A nanobody against a bacterial DNA polymerase

The site on this bacterial DNA-directed DNA polymerase posed a problem in mixed chemistry. A binder had to meet the backbone hydrogen-bonding groups of a strand and the nonpolar side chains of nearby helices, while accommodating charged residues around them.

Target sequence: MSGRKIVHVDMDAFFASVEIRDHPSLRGKPVAVAYHGPRSVVTTASYEARAFGVHSALPLRMALQRCPGLIVVEPRMVVYREVSQQIQQVFHTYTDLVEMMSVDEAFLYLTNPL

Starting nanobody: QVQLQESGGGLVQAGDSLRLSCAASGRSISDLDMGWFRQAPGKEREFVAASALVTLYEDSVKGRFTISRNNAKNTVYLQMNSLKPEDTAVYYCVAREPDFLKGVLEPSGYDYWGQGTQVTVSS

Predicted complex (target, then binder):
Amino acid sequence: MSGRKIVHVDMDAFFASVEIRDHPSLRGKPVAVAYHGPRSVVTTASYEARAFGVHSALPLRMALQRCPGLIVVEPRMVVYREVSQQIQQVFHTYTDLVEMMSVDEAFLYLTNPL
Amino acid sequence: QVQLQESGGGLVQAGDSLRLSCAASGRSISDLDMGWFRQAPGKEREFVAASALVTLYEDSVKGRFTISRNNAKNTVYLQMNSLKPEDTAVYYCVAREPDFLKGVLEPSGYDYWGQGTQVTVSS
């Protein structure tokens, strides 16, 4: 596949983006996507939460210590898969060659100029 | 409606880092898709990175460049590490109304453009 341009899609922040899209009242606030529990870690964090040092893989209890106003929302994996499918449909308007490597990453192999 | 002003460009050596900033006014960037395009001499504008529903990077910059935001300062950044001579270009900050990633990789998908900042990487 010579001459093809590739675009990387980083879906790590994706969960938080979907939650904010679906709940506009969260916009501008420190939000973390995480399950509750003693061993829970942050799946992803909004930009506002990242300013307090909250990031993916941080233990949730430490995230709450660093950011006492942190809003924690639980992941909605069925929704994320549905939105991911819609994203893939848009990507296919650019190219037939879309590689979904995981829920966190995709590759677009572009065959023509953008 | 939206005005974008880039800063942080300059002349550097291969392997160096630069951080570009893009100050926005007129609207909050929290409501917008933000991105960076670049144009090398004699070439068309090409996609570099976008911060939208997902974060997207062109292959040649993935792992070296990071797009980020500070919504409180209404500013978008492009952290450019391990710079190469091939990265030499004018870098443009861009913004648009979100449209579920439709047009996110195309210059025509963006209504607002900064004036550009020159980045020159010497060997």

Numbering runs sequentially along each chain rather than by an antibody scheme. At the start, the binder's CDR2 loop paired with the target strand from Ile6 to Asp10, CDR3 lay against the helix spanning target Val83 to Tyr94, and CDR1 reached target Arg27. All structures and changes in binding described here came from computation, not experiment. Each variant carried edits to the binder and was compared with the parent sequence, meaning the best design up to that point.

1. Leu105Asn, in CDR3, was computed to be strongly unfavorable. The leucine had rested against target Val7, Tyr94 and Leu114, and without it the binder could not be placed with confidence. Asparagine is similar in size, so its polar amide was probably the difficulty among these largely nonpolar neighbors. The parent sequence was kept.

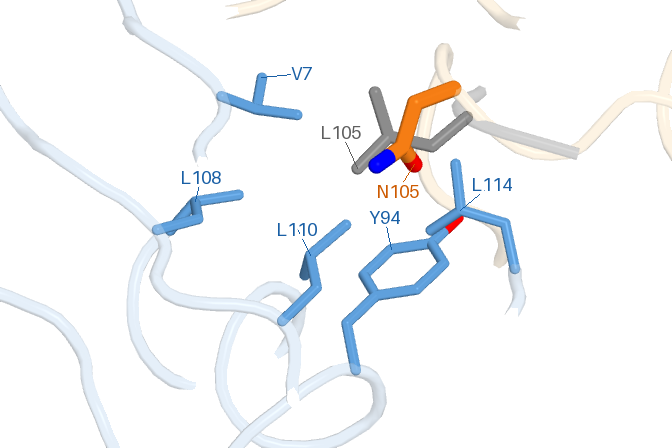
Leu105Asn laid onto the parent's pose, with the old side chain gray, the new one orange, and target Val7, Tyr94, Leu108, Leu110 and Leu114 blue. Only one of the repeated predictions is pictured each time, with dashes for its possible hydrogen bonds; only those that persist from model to model count as bonds in the text.

2. With Val54Tyr + Glu106Tyr, predicted affinity fell sharply, and the pair was dropped. Val54 in CDR2 had touched target Val9 and Met11, while Glu106 in CDR3 had touched target Tyr94 and Leu114. No reliable complex emerged. A ring may have been too large for the valine's space, but either edit could have been responsible.

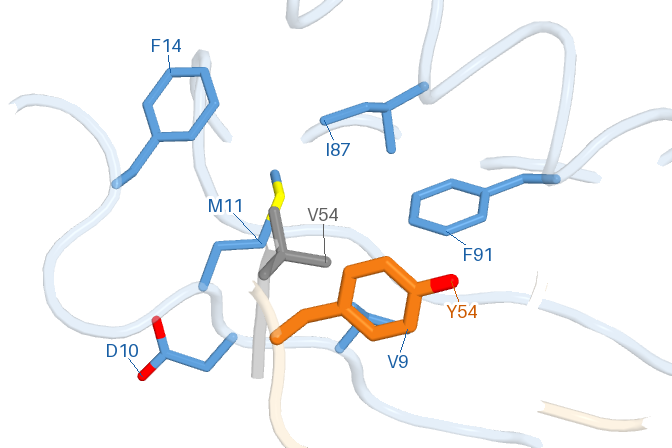
Val54Tyr among target Val9, Asp10, Met11, Phe14, Ile87 and Phe91.

3. Glu58Val + Phe100Leu was expected to help, and this variant became the parent sequence. In CDR2, Glu58 had only grazed target Ile6 and His8, and valine brushed those and Val7 just as lightly. In CDR3, Phe100 had spread across target Val83, Gln86, Ile87 and Val90, whereas leucine kept only Gln86. The contacts did not explain the gain. Valine's preference for strand conformations may have contributed, though neither edit was tested alone.

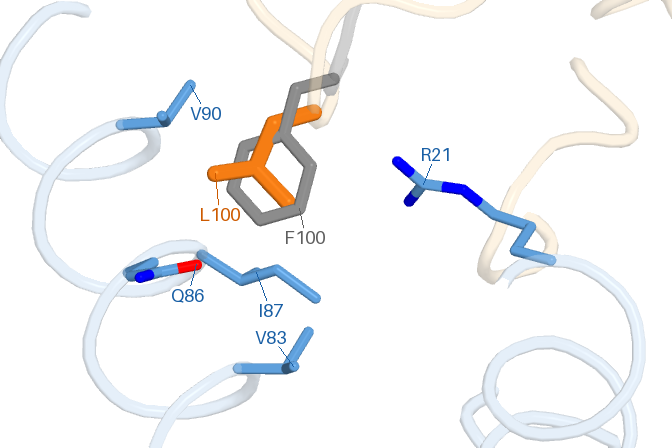
Phe100Leu beside target Arg21, Val83, Gln86, Ile87 and Val90.

4. Predicted affinity fell steeply with Leu53His, which was discarded. This CDR2 leucine had nestled among target Phe14, Ser17, Val18 and Ile87, where two helices form a mostly nonpolar surface. The histidine variant had no dependable binding geometry, suggesting that a flat, polar ring was a poor substitute for branched hydrocarbon there.

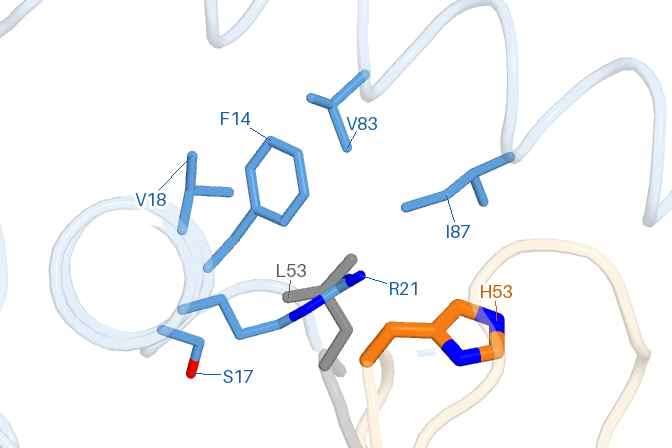
Leu53His laid onto the parent's pose, near target Phe14, Ser17, Val18, Arg21 and Ile87.

5. Asp31Leu, in CDR1, left predicted affinity about the same. The aspartate had formed a salt bridge with target Arg27, and leucine stayed against that residue without the charge pairing. Elsewhere, binder Leu105 lost touch with target Leu114. The salt bridge seemed to contribute little overall, as is common when water competes for both charges. The parent sequence was unchanged.

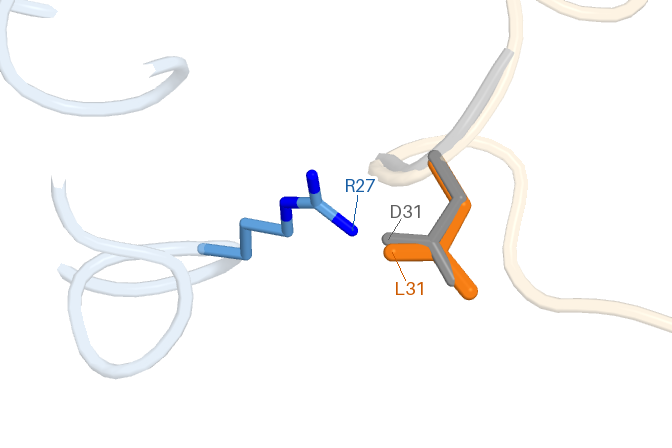
Asp31Leu next to target Arg27.

6. Leu100Tyr was computed to be unfavorable and was not kept. Leucine had touched target Gln86, while tyrosine touched Val83 as well and hydrogen-bonded to Arg21 and Gln86. Binder Leu105 also gained contact with target Leu110. The richer contacts thus gave no warning of the loss. Possibly the new hydrogen bonds did not repay the cost of stripping water from the polar groups.

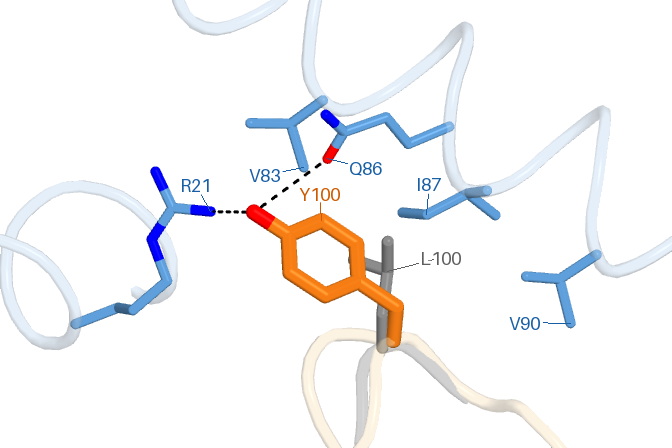
Leu100Tyr with target Arg21, Val83, Gln86, Ile87 and Val90.

7. Leu105Tyr was expected to hurt badly, so the parent sequence stood. Leucine had contacted target Val7, Tyr94 and Leu114, and its backbone had hydrogen-bonded to Tyr94. With tyrosine, the model could not settle on a trustworthy pose. The wider ring and its hydroxyl probably suited this nonpolar recess poorly.

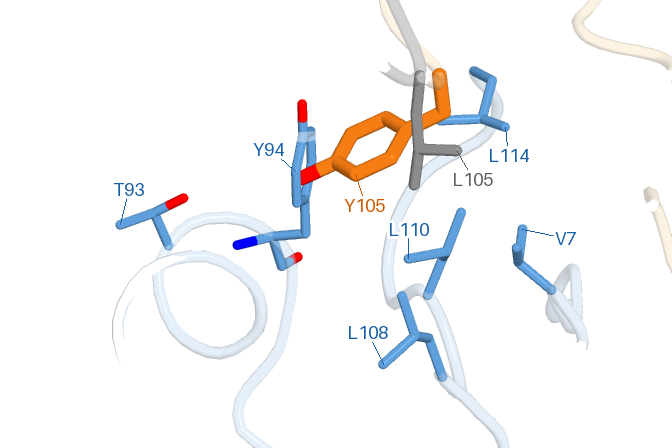
Leu105Tyr laid onto the parent's pose, near target Val7, Thr93, Tyr94, Leu108, Leu110 and Leu114.

8. For Ala52Leu + Leu105Ser, the computed effect was strongly unfavorable, and neither edit was retained. Ala52 in CDR2 had only skimmed target Ser17, while Leu105 had lain against target Val7, Tyr94 and Leu114. The variant's placement was uncertain. A small, polar serine at 105 fitted the pattern of earlier losses there, although crowding at 52 could not be excluded.

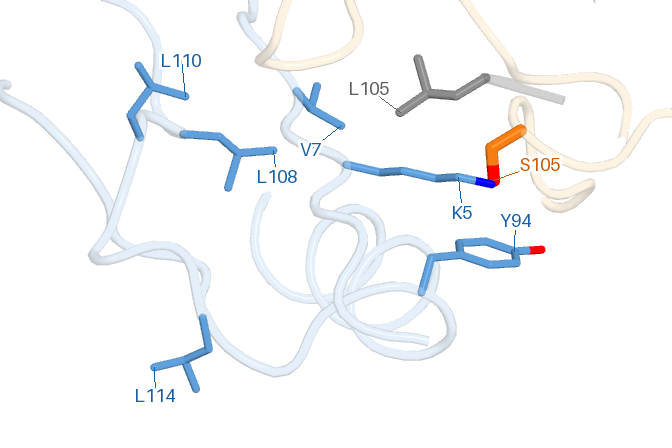
Leu105Ser near target Lys5, Val7, Tyr94, Leu108, Leu110 and Leu114.

9. Predicted affinity rose with Tyr57Phe, which was carried forward. Both residues made the same CDR2 backbone hydrogen bond to the backbone of target His8, so removing the hydroxyl cost no observed contact. Elsewhere, binder Ser30 came against target Arg27, and binder Leu105 lost contact with target Leu114. These shifts offered no clear explanation, and the benefit may have been indirect, through the way the ring supported the loop.

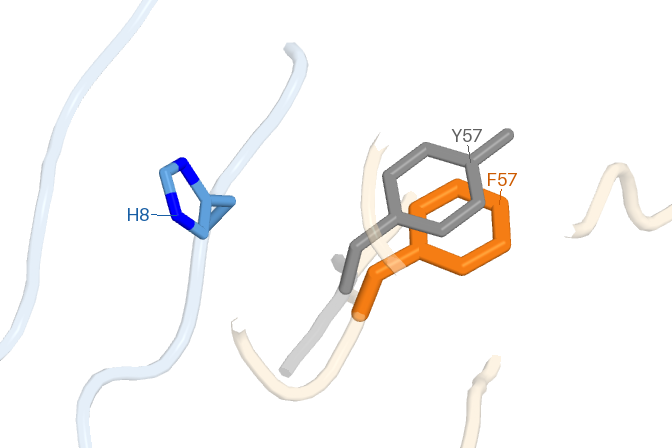
Tyr57Phe beside target His8.

10. Leu56Ile + Phe57Leu was computed to be highly unfavorable and was set aside. In CDR2, isoleucine touched target Val7 and Val9 as Leu56 had, and Leu57 preserved the backbone bond to target His8. With the partners unchanged, the contacts did not account for the drop. Branching closer to the backbone at 56, loss of the ring at 57, or both may have disturbed the fit of the paired strands.

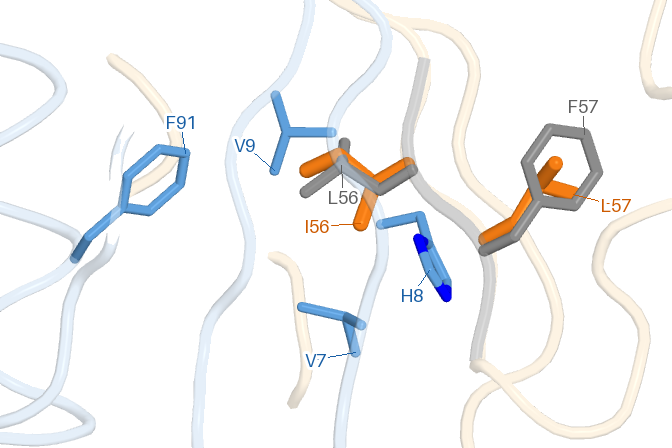
Leu56Ile + Phe57Leu along target Val7, His8, Val9 and Phe91.

11. Thr55Lys, in CDR2, was computed to be favorable and joined the parent sequence. Threonine had hydrogen-bonded to target Asp10, backbone to backbone. Lysine kept that bond and also reached target Tyr47. Its long hydrocarbon stem can lie against an aromatic residue while the charged tip stays in water, which plausibly explained the gain. No salt bridge to Asp10 appeared in the model.

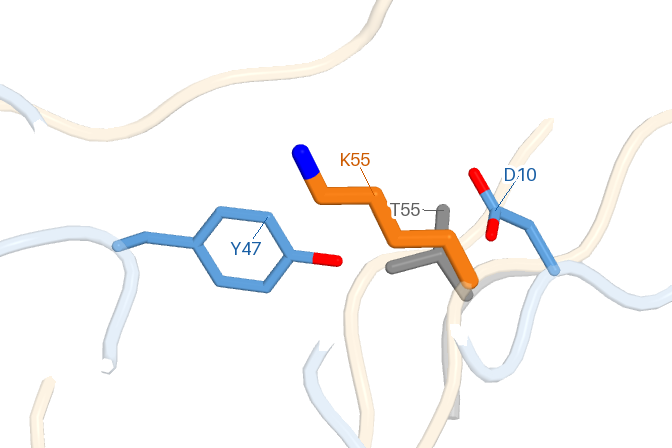
Thr55Lys with target Asp10 and Tyr47.

12. Val58Tyr was expected neither to help nor to hurt appreciably, and valine was retained. Valine had made only glancing contact with target Ile6 and Val7, whereas tyrosine leaned against target Lys5. The position evidently had room for a larger residue, but the new contact brought no clear advantage.

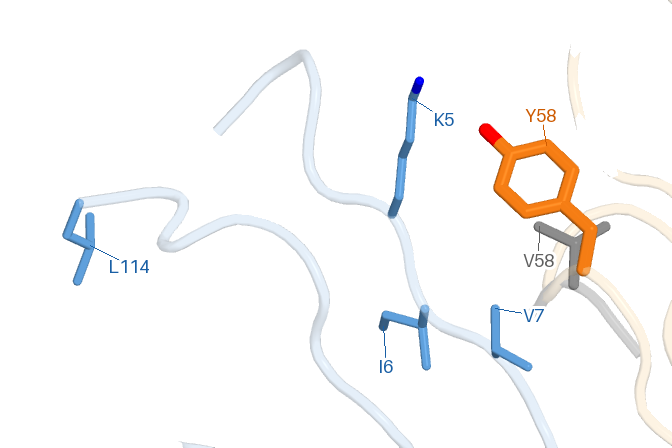
Val58Tyr near target Lys5, Ile6, Val7 and Leu114.

13. Leu100Lys + Leu105Gly brought a large fall in predicted affinity and was rejected. In the parent sequence, Leu100 touched target Gln86, and Leu105 sat against target Val7, Tyr94 and Leu110. The variant yielded no credible pose. Glycine would have emptied that recess and loosened CDR3, though the new charge at 100 might also have mattered.

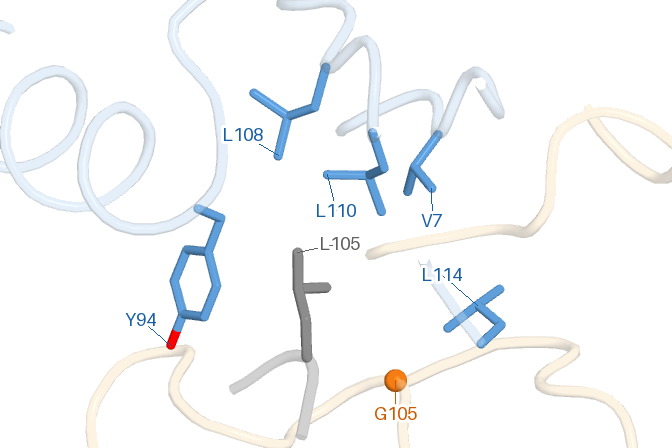
Leu105Gly amid target Val7, Tyr94, Leu108, Leu110 and Leu114.

14. Leu105Phe was expected to hurt, and leucine stayed. The ring kept target Val7 and Tyr94 and reached Leu108 and Leu114 in place of Leu110, but the backbone bond to Tyr94 disappeared. Binder Leu101 also lost its backbone bond to Tyr94. In the framework, Phe47 parted from target Val7, while Lys62 gained contact with target Phe107. A fully nonpolar ring seemed easier to accommodate than tyrosine, yet its bulk apparently shifted the loop.

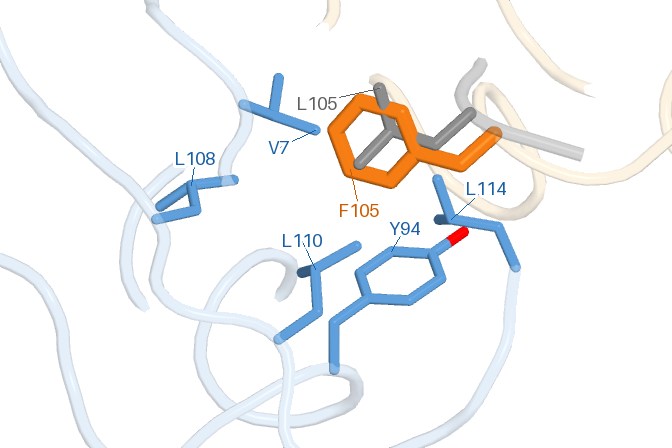
Leu105Phe among target Val7, Tyr94, Leu108, Leu110 and Leu114.

15. Leu105Asn, tried on the updated parent sequence, was again computed to be strongly unfavorable and was discarded. Leucine's contacts with target Val7, Tyr94 and Leu110 gave way to an unreliable pose. The edits accumulated elsewhere evidently could not compensate for an amide at this position.

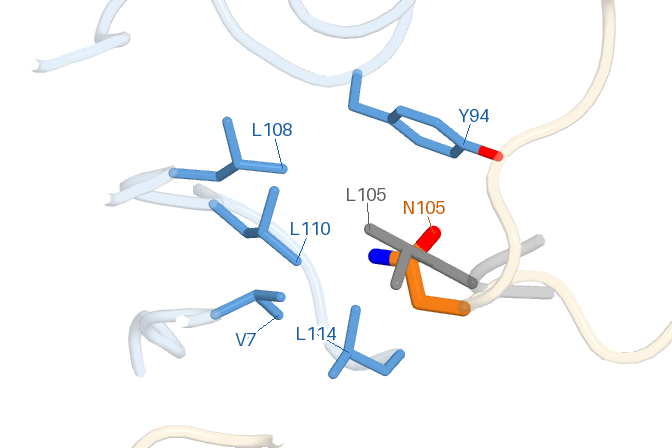
Leu105Asn laid onto the parent's pose, with target Val7, Tyr94, Leu108, Leu110 and Leu114.

16. Predicted affinity fell far with Leu56Val + Leu100Ala, and the parent sequence was kept. Val56 retained target Val7 and Val9 and added Phe91, while Ala100 gave up target Gln86 and only brushed Val90. Binder Phe47 lost target Val7, and binder Leu101 lost its backbone bond to target Tyr94. Shortening these side chains may have let the binder shift, but their separate effects were unknown.

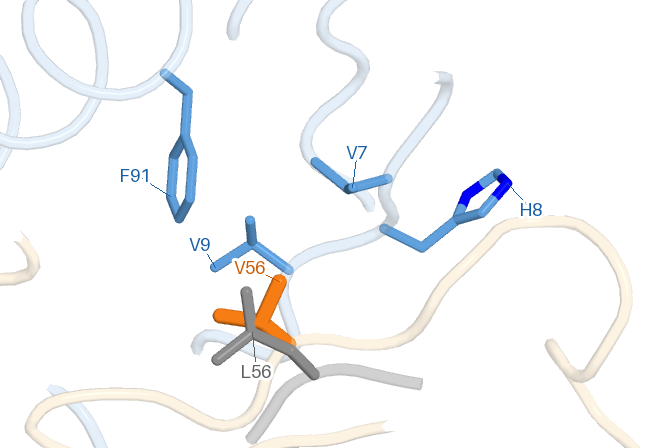
Leu56Val beside target Val7, His8, Val9 and Phe91.

17. Asp31Phe + Phe57Val was computed to be unfavorable and was not adopted. Phe31 replaced the salt bridge to target Arg27 with simple side-chain contact, and Val57 maintained the backbone bond to target His8. Since losing that salt bridge had mattered little in variant 5, the missing ring at 57 was a reasonable suspect, although the added bulk at 31 remained another.

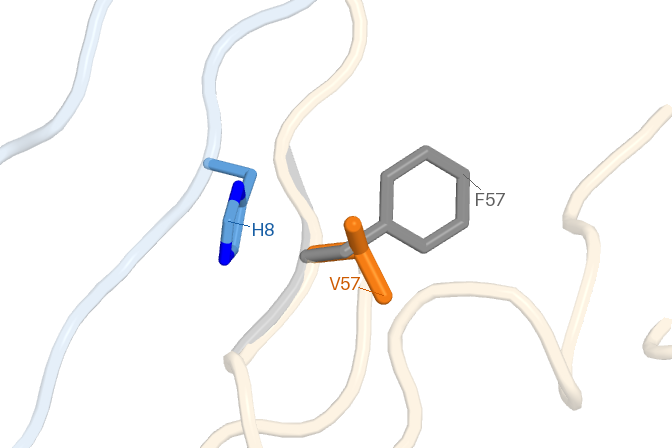
Phe57Val next to target His8.

18. With Phe57Tyr + Leu100Thr, predicted affinity fell, and the parent sequence was retained. Tyr57 kept the backbone bond to target His8. Thr100 only grazed target Gln86 and Val90, where leucine had rested against Gln86, and binder Leu101 lost its backbone bond to target Tyr94. Restoring the hydroxyl reversed the favorable edit of variant 9 and probably contributed, while threonine's share could not be isolated.

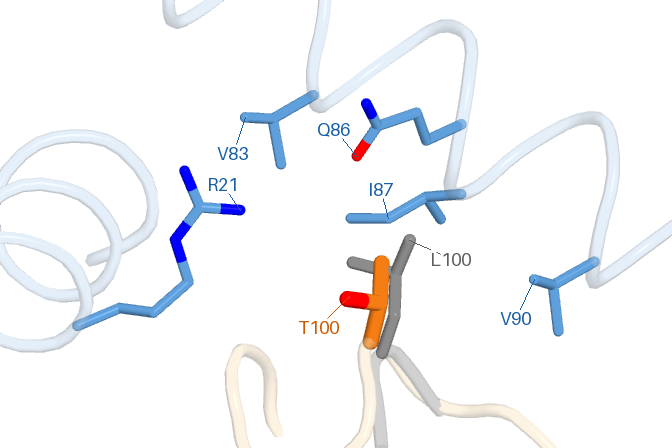
Leu100Thr near target Arg21, Val83, Gln86, Ile87 and Val90.

The best design overall was variant 11, which carried Thr55Lys + Tyr57Phe + Glu58Val + Phe100Leu. Its predicted affinity was far above that of the starting nanobody, and its interface was modelled with confidence.

Final sequence: QVQLQESGGGLVQAGDSLRLSCAASGRSISDLDMGWFRQAPGKEREFVAASALVKLFVDSVKGRFTISRNNAKNTVYLQMNSLKPEDTAVYYCVAREPDLLKGVLEPSGYDYWGQGTQVTVSS

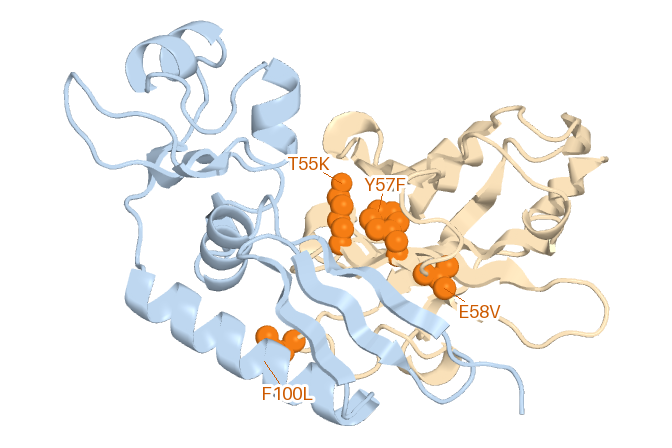
The whole final complex, with the target pale blue, the binder pale orange and the side chains that differ from the start as orange spheres.

The predictions favored a binder that paired with the target's strand and set well-fitted aliphatic side chains beside it. Backbone bonds from binder Lys55, Phe57 and Asp59 to target Asp10, His8 and Ile6 held CDR2 in register, while the CDR3 backbone hydrogen-bonded to target Tyr94. The clearest side-chain preferences were leucine at 105, against target Val7, Tyr94 and Leu110, and leucine at 53, against target Phe14, Val18 and Ile87. Binder Val54, Leu56 and Leu101 completed the nonpolar surface, though 54 and 56 were changed only in pairs and 101 was never varied.

Around this core, the predictions favored lysine at 55, long enough to reach target Tyr47, phenylalanine over tyrosine at 57, and leucine over tyrosine at 100. Position 31 tolerated leucine in place of aspartate, and 58 accepted valine or tyrosine. The models argued against polar or aromatic replacements at 105 and histidine at 53 and, less certainly, against a large ring at 54, isoleucine or valine at 56, and loss of the ring at 57. Added contacts alone were a poor guide to predicted affinity, particularly when the backbone bonds to target Tyr94 were lost in exchange.